Q: The target is 6,7-dimethyl-8-ribityllumazine synthase from Gammaproteobacteria.

Target sequence: MNRVQKFSVGIIRTSWYEEKIEIIVNEITKHQNLKCEIIQVPGSLELAQAGKRLLQSKKSPLDALIFCGIVVRGQTSHYELVTTETFRSIGSLALEYPEVRMINNVFCVENKRQLENRIQKNTSNNVEALISSLVNS

Starting minibinder: DAAADAFLERLAGLTLREFVRRYPDGFRFPFRDRNGRSYVLVYERRDGDPFFDIKSRHSYFRLFFDNDIAFRNMRRFLRRLVRRS

Here is the predicted structure of the unmutated complex.
């Protein structure tokens, strides 16, 4: 009989590029040792705020937050401002909640072709690194 | 932390391409933040893709970065950890 350790994870995901975001989210939720709660937001600028609201709403602490999004140059107004603020706000939240593991899994790319074969592979690597961090704490 | 400030200065002005060329084998860099907490900055490539981790006993923050925006944001985040202002 196998014992499965369960870690409580918040997945904060954007809404654009739904098919690709679902690949990203499924790569996370397939792990049996993760108990996931999914929060969807319109865009990457809303990720950190939604993560904070989730953290504040919990009676029991979350073990981690994973921020999932896709931002593509040329299809996102003010790409550099959006990506910069997204990364800043997630980093600020990580400093505010040091007991919560945080993964910035937001893909900021120059074009859609850079996403092929990258989103599943890199998300898998990030989830494995997250689990290793949680187990070794 | 004077060593962390010196390291950040060495990274300032580099493009991502110059950074990857300068550190082909990756690196691990221990440092202390402005509150005295200990971290390790880890840069490595996994399957050709660059990953940057900021780790401590209690914290783990990972970035995937493949462009100059992500690289600059990583440096900005690290500066906020190290400097008091």
């Amino acid at each position: 009989m196998n014992r499965v350790q369960k870690f409580s994870v918040g997945i904060i995901r954007t809404s654009w590029y739904e098919e690709k975001i679902e690949i990203i989210v499924n790569e996370i939720t397939k792990h049996q040792n993760l108990k996931c709660e999914i929060i969807q937001v319109p865009g990457s600028l809303e990720l950190a705020q939604a993560g904070k609201r989730l953290l504040q709403s919990k009676k029991s602490p979350l073990d981690a937050l994973i921020f999932c999004g896709i931002v593509v140059r040329g299809q996102t107004s003010h790409y550099e401002l959006v990506t910069t603020e997204t990364f800043r706000s997630i980093g600020s939240l990580a400093l505010e909640y040091p007991e919560v593991r945080m993964i910035n899994n937001v893909f900021c790319v120059e074009n859609k072709r850079q996403l092929e074969n990258r989103i599943q592979k890199n998300t898998s690597n990030n989830v494995e690194a997250l689990i290793s961090s949680l187990v070794n704490s | 932390d004077a060593a962390a400030d010196a390291f950040l200065e060495r990274l300032a002005g580099l493009t991502l391409r110059e950074f990857v060329r300068r550190y082909p084998d990756g690196f691990r860099f221990p440092f202390r933040d402005r509150n005295g907490r200990s971290y390790v900055l880890v840069y490595e490539r996994r399957d050709g893709d660059p990953f940057f981790d900021i780790k401590s006993r209690h914290s783990y923050f990972r970035l995937f970065f493949d462009n100059d925006i992500a690289f600059r944001n990583m440096r900005r985040f690290l500066r906020r950890l190290v400097r008091r202002s």

All structures and binding effects discussed here are computed, not measured.

In the first trial, what does p.Phe64Met do to the binder?

A: It gives a large predicted gain and becomes the working design. On the binder's fourth strand, Phe64 lies against target Phe107 and Asn122. Methionine keeps Phe107 and trades Asn122 for Asn105, while binder Ile69 picks up target Tyr79. A flexible hydrophobic chain probably fits along this target strand more easily than a rigid ring.

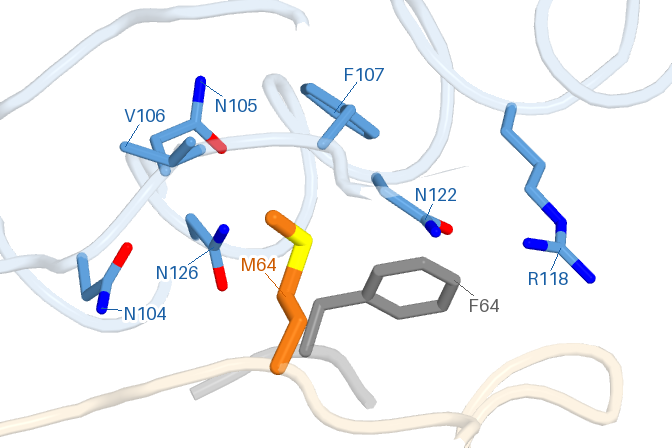
Close-up of p.Phe64Met near target Asn105, Phe107 and Asn122, with the old side chain gray, the new one orange and target residues blue. Here and below, any dashes link polar atoms that lie close in one sampled model; the text follows the consensus of the predictions, so the two can differ.

Q: What about p.Asp66Gln/p.Ile69Leu?

A: Predicted binding is improved, and both mutations are carried forward. Loop residue 66 gives up its salt bridge to target Arg118 and only grazes Phe107, Cys108 and Asn122. In the binder's third helix, Leu69 covers target Tyr79 and Glu80 as isoleucine does. Binder Asp49 now meets Arg118, perhaps compensating for the lost bridge, and binder Asn67 gains a hydrogen bond to target Glu110. Neither mutation can be credited alone.

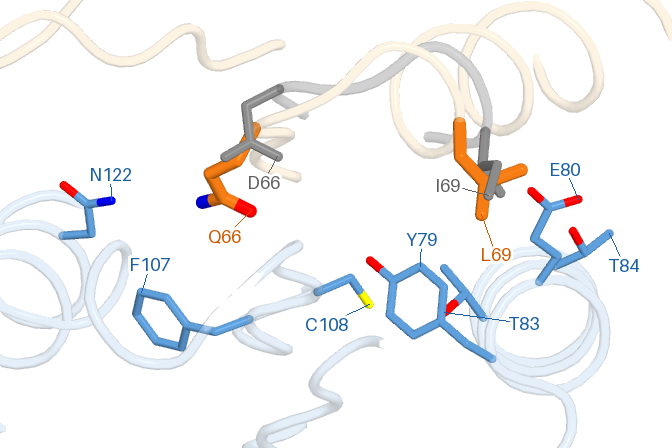
Close-up of p.Asp66Gln/p.Ile69Leu with target Tyr79, Glu80, Phe107 and Cys108.

Q: How does p.Leu63Arg/p.Leu69Phe fare?

A: It scores far below the working design and is dropped. Leu63, on the fourth strand, rests against target Asn104, and Leu69 against Tyr79 and Glu80, but the mutant cannot be placed reliably on the target. A buried charge at 63 or a crowded ring at 69 could be responsible.

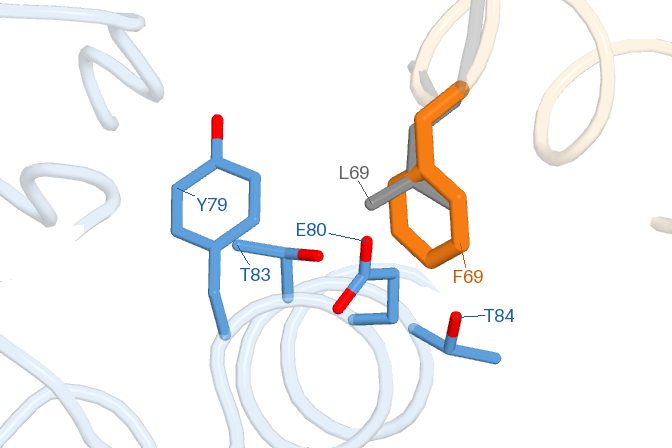
Close-up of p.Leu69Phe with target Tyr79, Glu80, Thr83 and Thr84.

Q: And p.Tyr60Leu/p.Gln66Glu?

A: Predicted binding is essentially unchanged, so the working design stays. Like tyrosine, Leu60 on the fourth strand touches target Arg101, Ile103 and Ser133 and keeps the backbone hydrogen bond to Met102. Residue 66 remains peripheral, now brushing target Val109. An aromatic ring seems dispensable at 60, at least in this pairing.

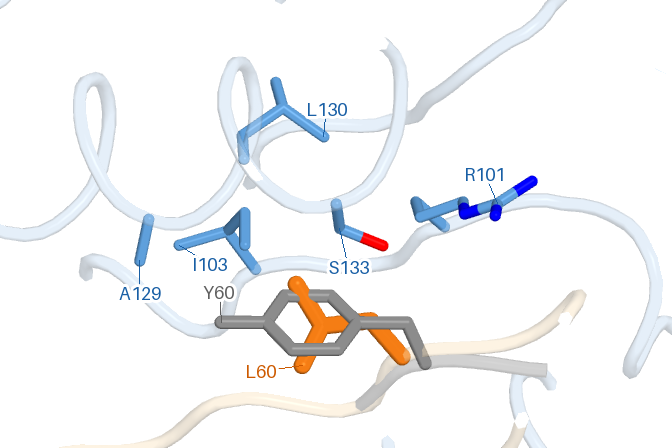
Close-up of p.Tyr60Leu with target Arg101, Ile103 and Ser133.

Q: What happens with p.Arg62His?

A: A large predicted loss rules it out. Arg62 sits in the middle of the fourth strand, pairing through its backbone with target Met102 and Asn104. Its side chain lies along Ile103, Asn126 and Ala129 and hydrogen-bonds to Asn126. Histidine keeps Asn104 and Asn126 but loses the rest, and binder Met64 leaves target Val106. The short ring probably cannot span the same surface.

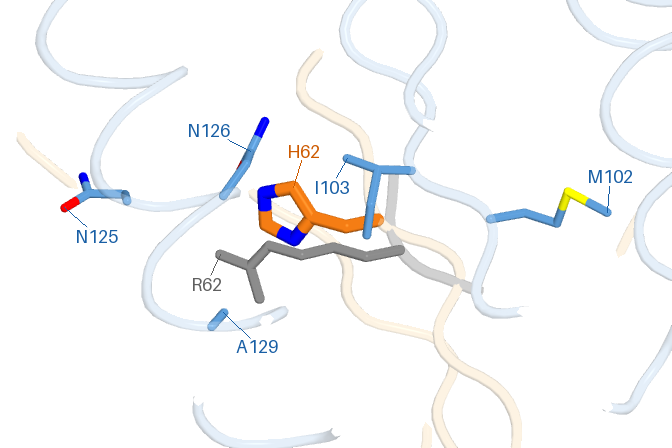
Close-up of p.Arg62His with target Met102, Ile103, Asn126 and Ala129.

Q: What is the effect of p.Phe77Glu?

A: It is expected to reduce affinity and is not kept. From the third helix, Phe77 covers target Gly91 and Leu95, where glycine's lack of a side chain leaves room for a ring. Glutamate abandons that patch and touches target Arg88 instead. Proximity to an opposite charge apparently does not repay the lost hydrophobic contact.

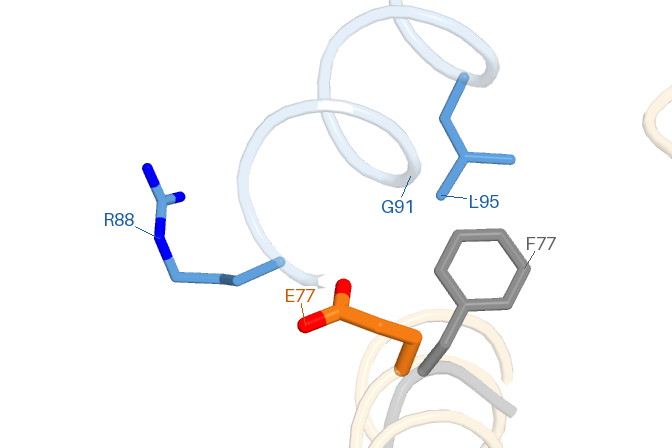
Close-up of p.Phe77Glu with target Arg88, Gly91 and Leu95.

Q: How about p.Phe61Thr/p.Asn67Met?

A: Predicted binding is sharply reduced, and the pair is discarded. Phe61 reaches from the fourth strand into a pocket formed by target Ile90, Gly91, Ala94, Met102 and Asn104, whereas threonine only skims Met102. Loop residue Asn67 hydrogen-bonds to target Tyr79, Glu110 and the Cys108 backbone, while methionine finds no lasting partner. The binder also shifts position. Emptying the pocket and removing the polar links could each contribute.

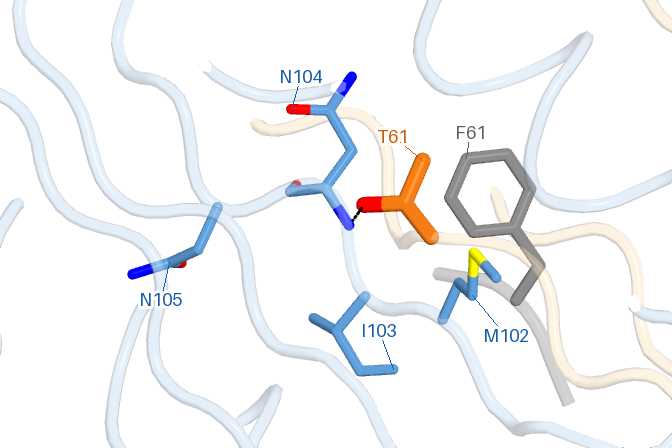
Close-up of p.Phe61Thr with target Met102, Ile103 and Asn104, the old binder laid onto the new pose.

Q: What does p.Arg62Gln do?

A: It is predicted to be very harmful, so arginine stays. Glutamine preserves the backbone pairing and still touches target Ile103 and Asn126, but loses Ala129 and the hydrogen bond to Asn126. Binder Phe61 and Met64 also lose target Gly91 and Val106, respectively. Strand pairing alone appears insufficient.

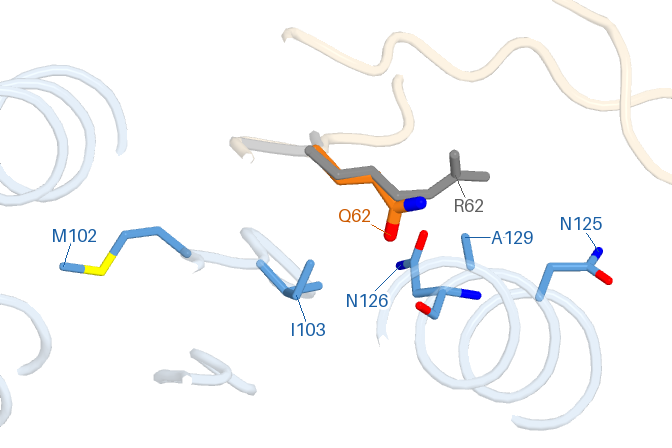
Close-up of p.Arg62Gln with target Ile103, Asn126 and Ala129.

Q: Where does p.Phe51Asn/p.Phe61Trp land?

A: It scores well below the working design, which is retained. Phe51, on the third strand, lies over target Asn122 and Asn126, while asparagine makes no stable contact. Trp61 keeps target Ala94 and Met102 and reaches Leu95, but loses Ile90, Gly91 and Asn104. Tryptophan may be too large to seat in the pocket, though its effect cannot be separated from the change at 51.

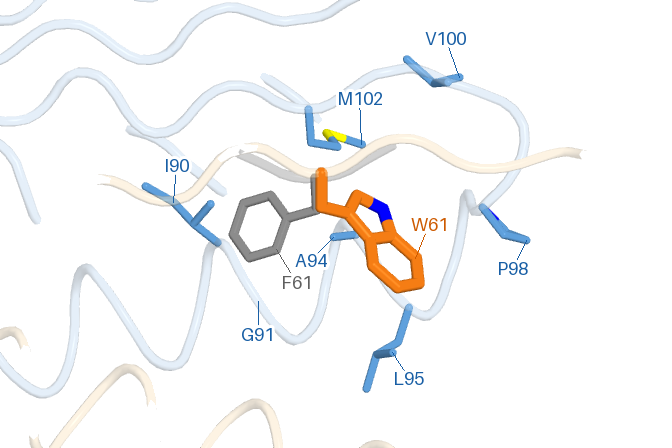
Close-up of p.Phe61Trp with target Ile90, Gly91, Ala94, Leu95 and Met102.

Q: What comes of p.Ala70Gln?

A: It is expected to enhance affinity and joins the working design. Ala70, in the third helix, touches target Phe87, whereas the longer glutamine reaches Cys108. Binder Leu63 switches from target Asn104 to Phe87, and binder Arg84 now rests on target Leu95 and hydrogen-bonds to its backbone. The benefit may come from extending the interface while leucine takes over at Phe87.

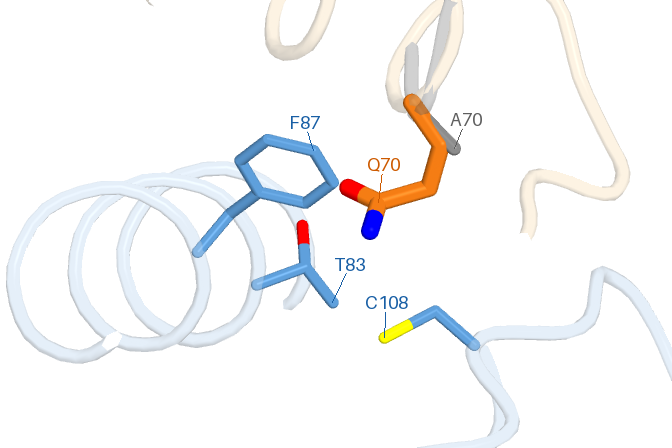
Close-up of p.Ala70Gln with target Thr83, Phe87 and Cys108.

Q: And p.Leu81His?

A: It is predicted to be harmless, but offers no advantage and is not adopted. Leu81, late in the third helix, makes only glancing contact with target Leu95. Histidine sits more fully against it, while some contacts elsewhere come and go. This looks like a tolerant position at the rim.

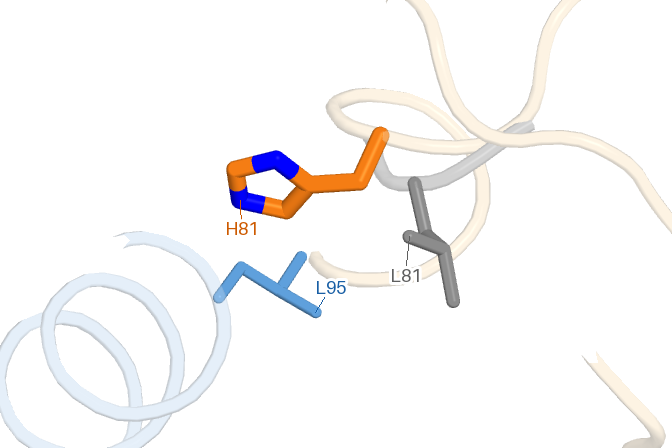
Close-up of p.Leu81His with target Leu95.

Q: How does p.Phe51Tyr compare?

A: The result is a predicted loss, so phenylalanine remains. Tyrosine hydrogen-bonds to target Asn122 and Asn125, and its packing moves from Asn122 and Asn126 to Asn125 and Asn126. Meanwhile, binder Arg46 loses its hydrogen bond to Asn125, and binder Met64 loses target Val106. A hydroxyl must shed water to enter an interface, and here it may also displace an existing partner.

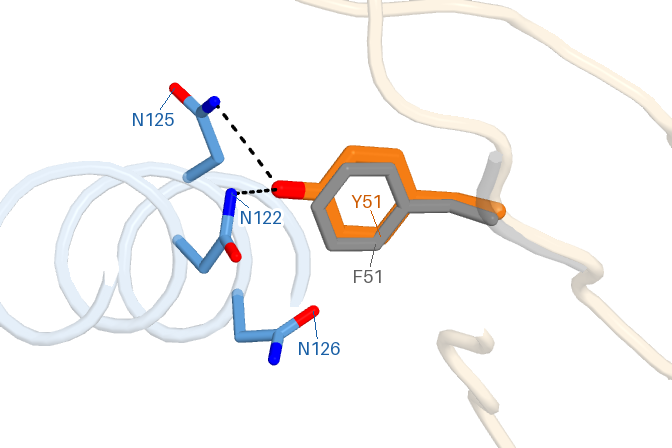
Close-up of p.Phe51Tyr with target Asn122, Asn125 and Asn126.

Q: What about p.Arg62Ser?

A: Predicted binding is greatly reduced, and the mutation is rejected. Serine touches target Ile103 and hydrogen-bonds to Asn126 and the Asn104 backbone. It loses the packing on Asn126 and Ala129 and the pairing with Met102, and binder Met64 again leaves target Val106. A small polar group seems unable to replace arginine's long chain.

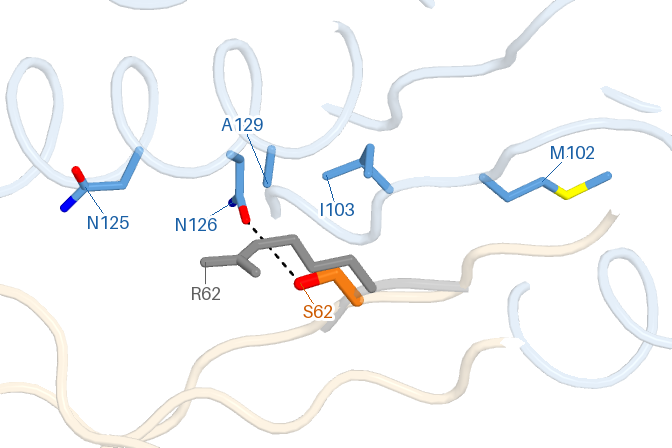
Close-up of p.Arg62Ser with target Met102, Ile103, Asn126 and Ala129.

Q: What does p.Ser38Arg do?

A: Predicted binding is about the same, and the working design stands. Position 38 is on the binder's second strand, where neither serine nor arginine stays in touch with the target. The added charge presumably lies too far away to matter.

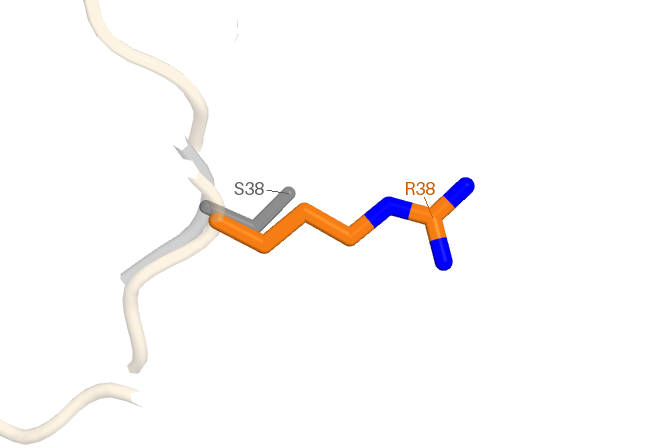
Close-up of p.Ser38Arg, with no target residue near enough to be drawn.

Q: How does p.Arg62Tyr fare?

A: It scores far below the working design and is set aside. Tyrosine maintains the backbone pairing and covers target Ile103 and Ala129, but hydrogen-bonds to Ser133 and leaves Asn126. Binder Phe51 loses Asn126 too, and binder Met64 loses target Val106. Reach alone seems insufficient without the hold on Asn126.

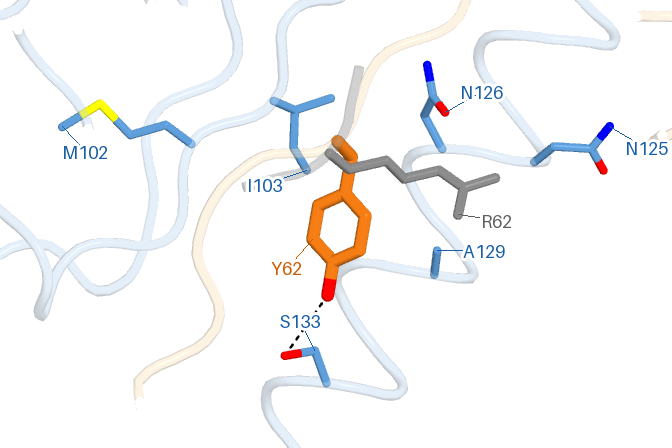
Close-up of p.Arg62Tyr with target Ile103, Asn126, Ala129 and Ser133.

Q: And p.Arg62His, now in the design carrying Gln70?

A: It again brings a large predicted loss and is not kept. This time histidine retains the backbone pairing, the packing on target Ile103 and Asn126, and the hydrogen bond to Asn126, but misses Ala129. Such similar contacts do not fully explain the drop. Every replacement at 62 costs binder Met64 its contact with target Val106, which suggests that arginine helps seat the whole strand.

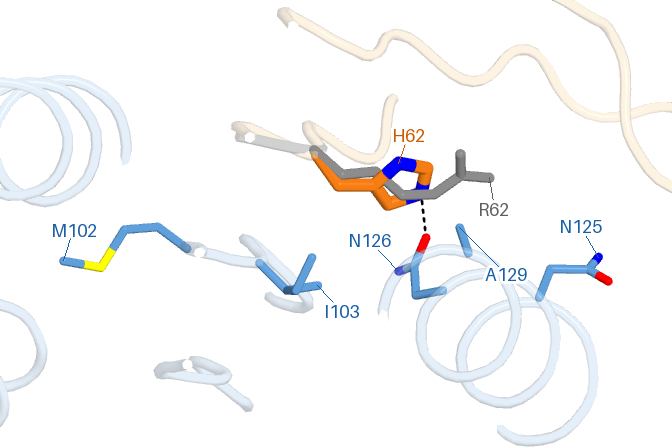
Close-up of p.Arg62His with target Met102, Ile103, Asn126 and Ala129.

Q: What happens with p.Phe51Ile/p.Asn73His?

A: The pair is expected to reduce affinity substantially and is dropped. Ile51 loses target Asn122 and hardly reaches Asn126. In the third helix, Asn73 hydrogen-bonds to target Thr84 and lies against Thr84 and Phe87, whereas histidine only grazes Thr84. Both sites lose contact, so either or both could be responsible.

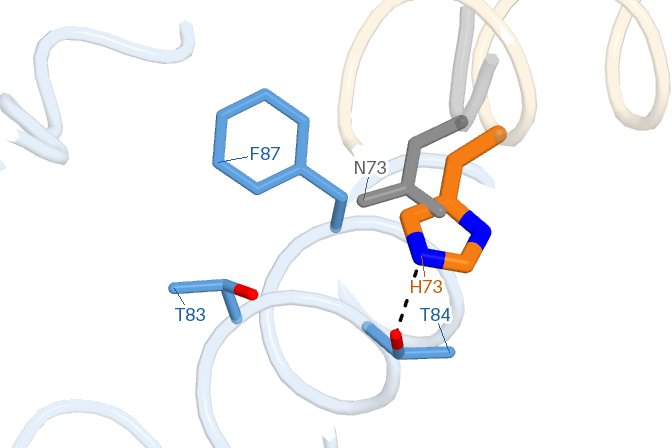
Close-up of p.Asn73His with target Thr83, Thr84 and Phe87.

Q: Which design is best overall?

A: The one carrying p.Phe64Met/p.Asp66Gln/p.Ile69Leu/p.Ala70Gln. It scores far above the starting design, and its interface is modelled with confidence.

Final sequence: DAAADAFLERLAGLTLREFVRRYPDGFRFPFRDRNGRSYVLVYERRDGDPFFDIKSRHSYFRLMFQNDLQFRNMRRFLRRLVRRS

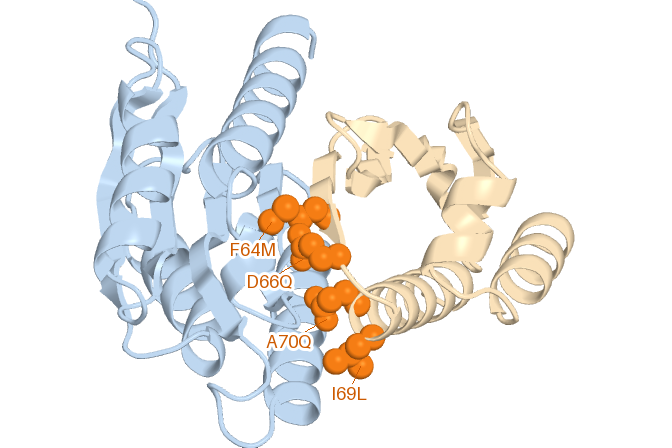
The whole final complex, with the target pale blue, the binder pale orange and the side chains that differ from the start as orange spheres.

Q: What does this target want from a binder?

A: The predictions favor a binder strand that pairs with the target backbone at Met102 and Asn104. On that strand, they favor arginine at 62 to span target Ile103, Asn126 and Ala129, and flexible methionine at 64 along target Asn105 to Phe107. Binder Phe61 suits the pocket around target Ile90 and Ala94, and Leu63 suits target Phe87, though these two are changed only in paired trials.

Alongside, the binder's helix is favored with phenylalanine at 77 over target Gly91 and Leu95, and glutamine at 70 reaching Cys108. On the binder's third strand, a plain phenyl ring at 51 suits target Asn122 and Asn126. Paired trials give weaker support for binder Gln66 and Leu69, and for the hydrogen-bonding Asn67 and Asn73. Binder positions 38, 60 and 81 appear tolerant of the changes tried.

The predictions disfavor replacing binder Arg62, putting an acidic residue at 77, adding a hydroxyl at 51 and, less certainly, resizing Phe61 or placing a charge at 63. A new polar contact is not expected to help if it costs well-fitted packing.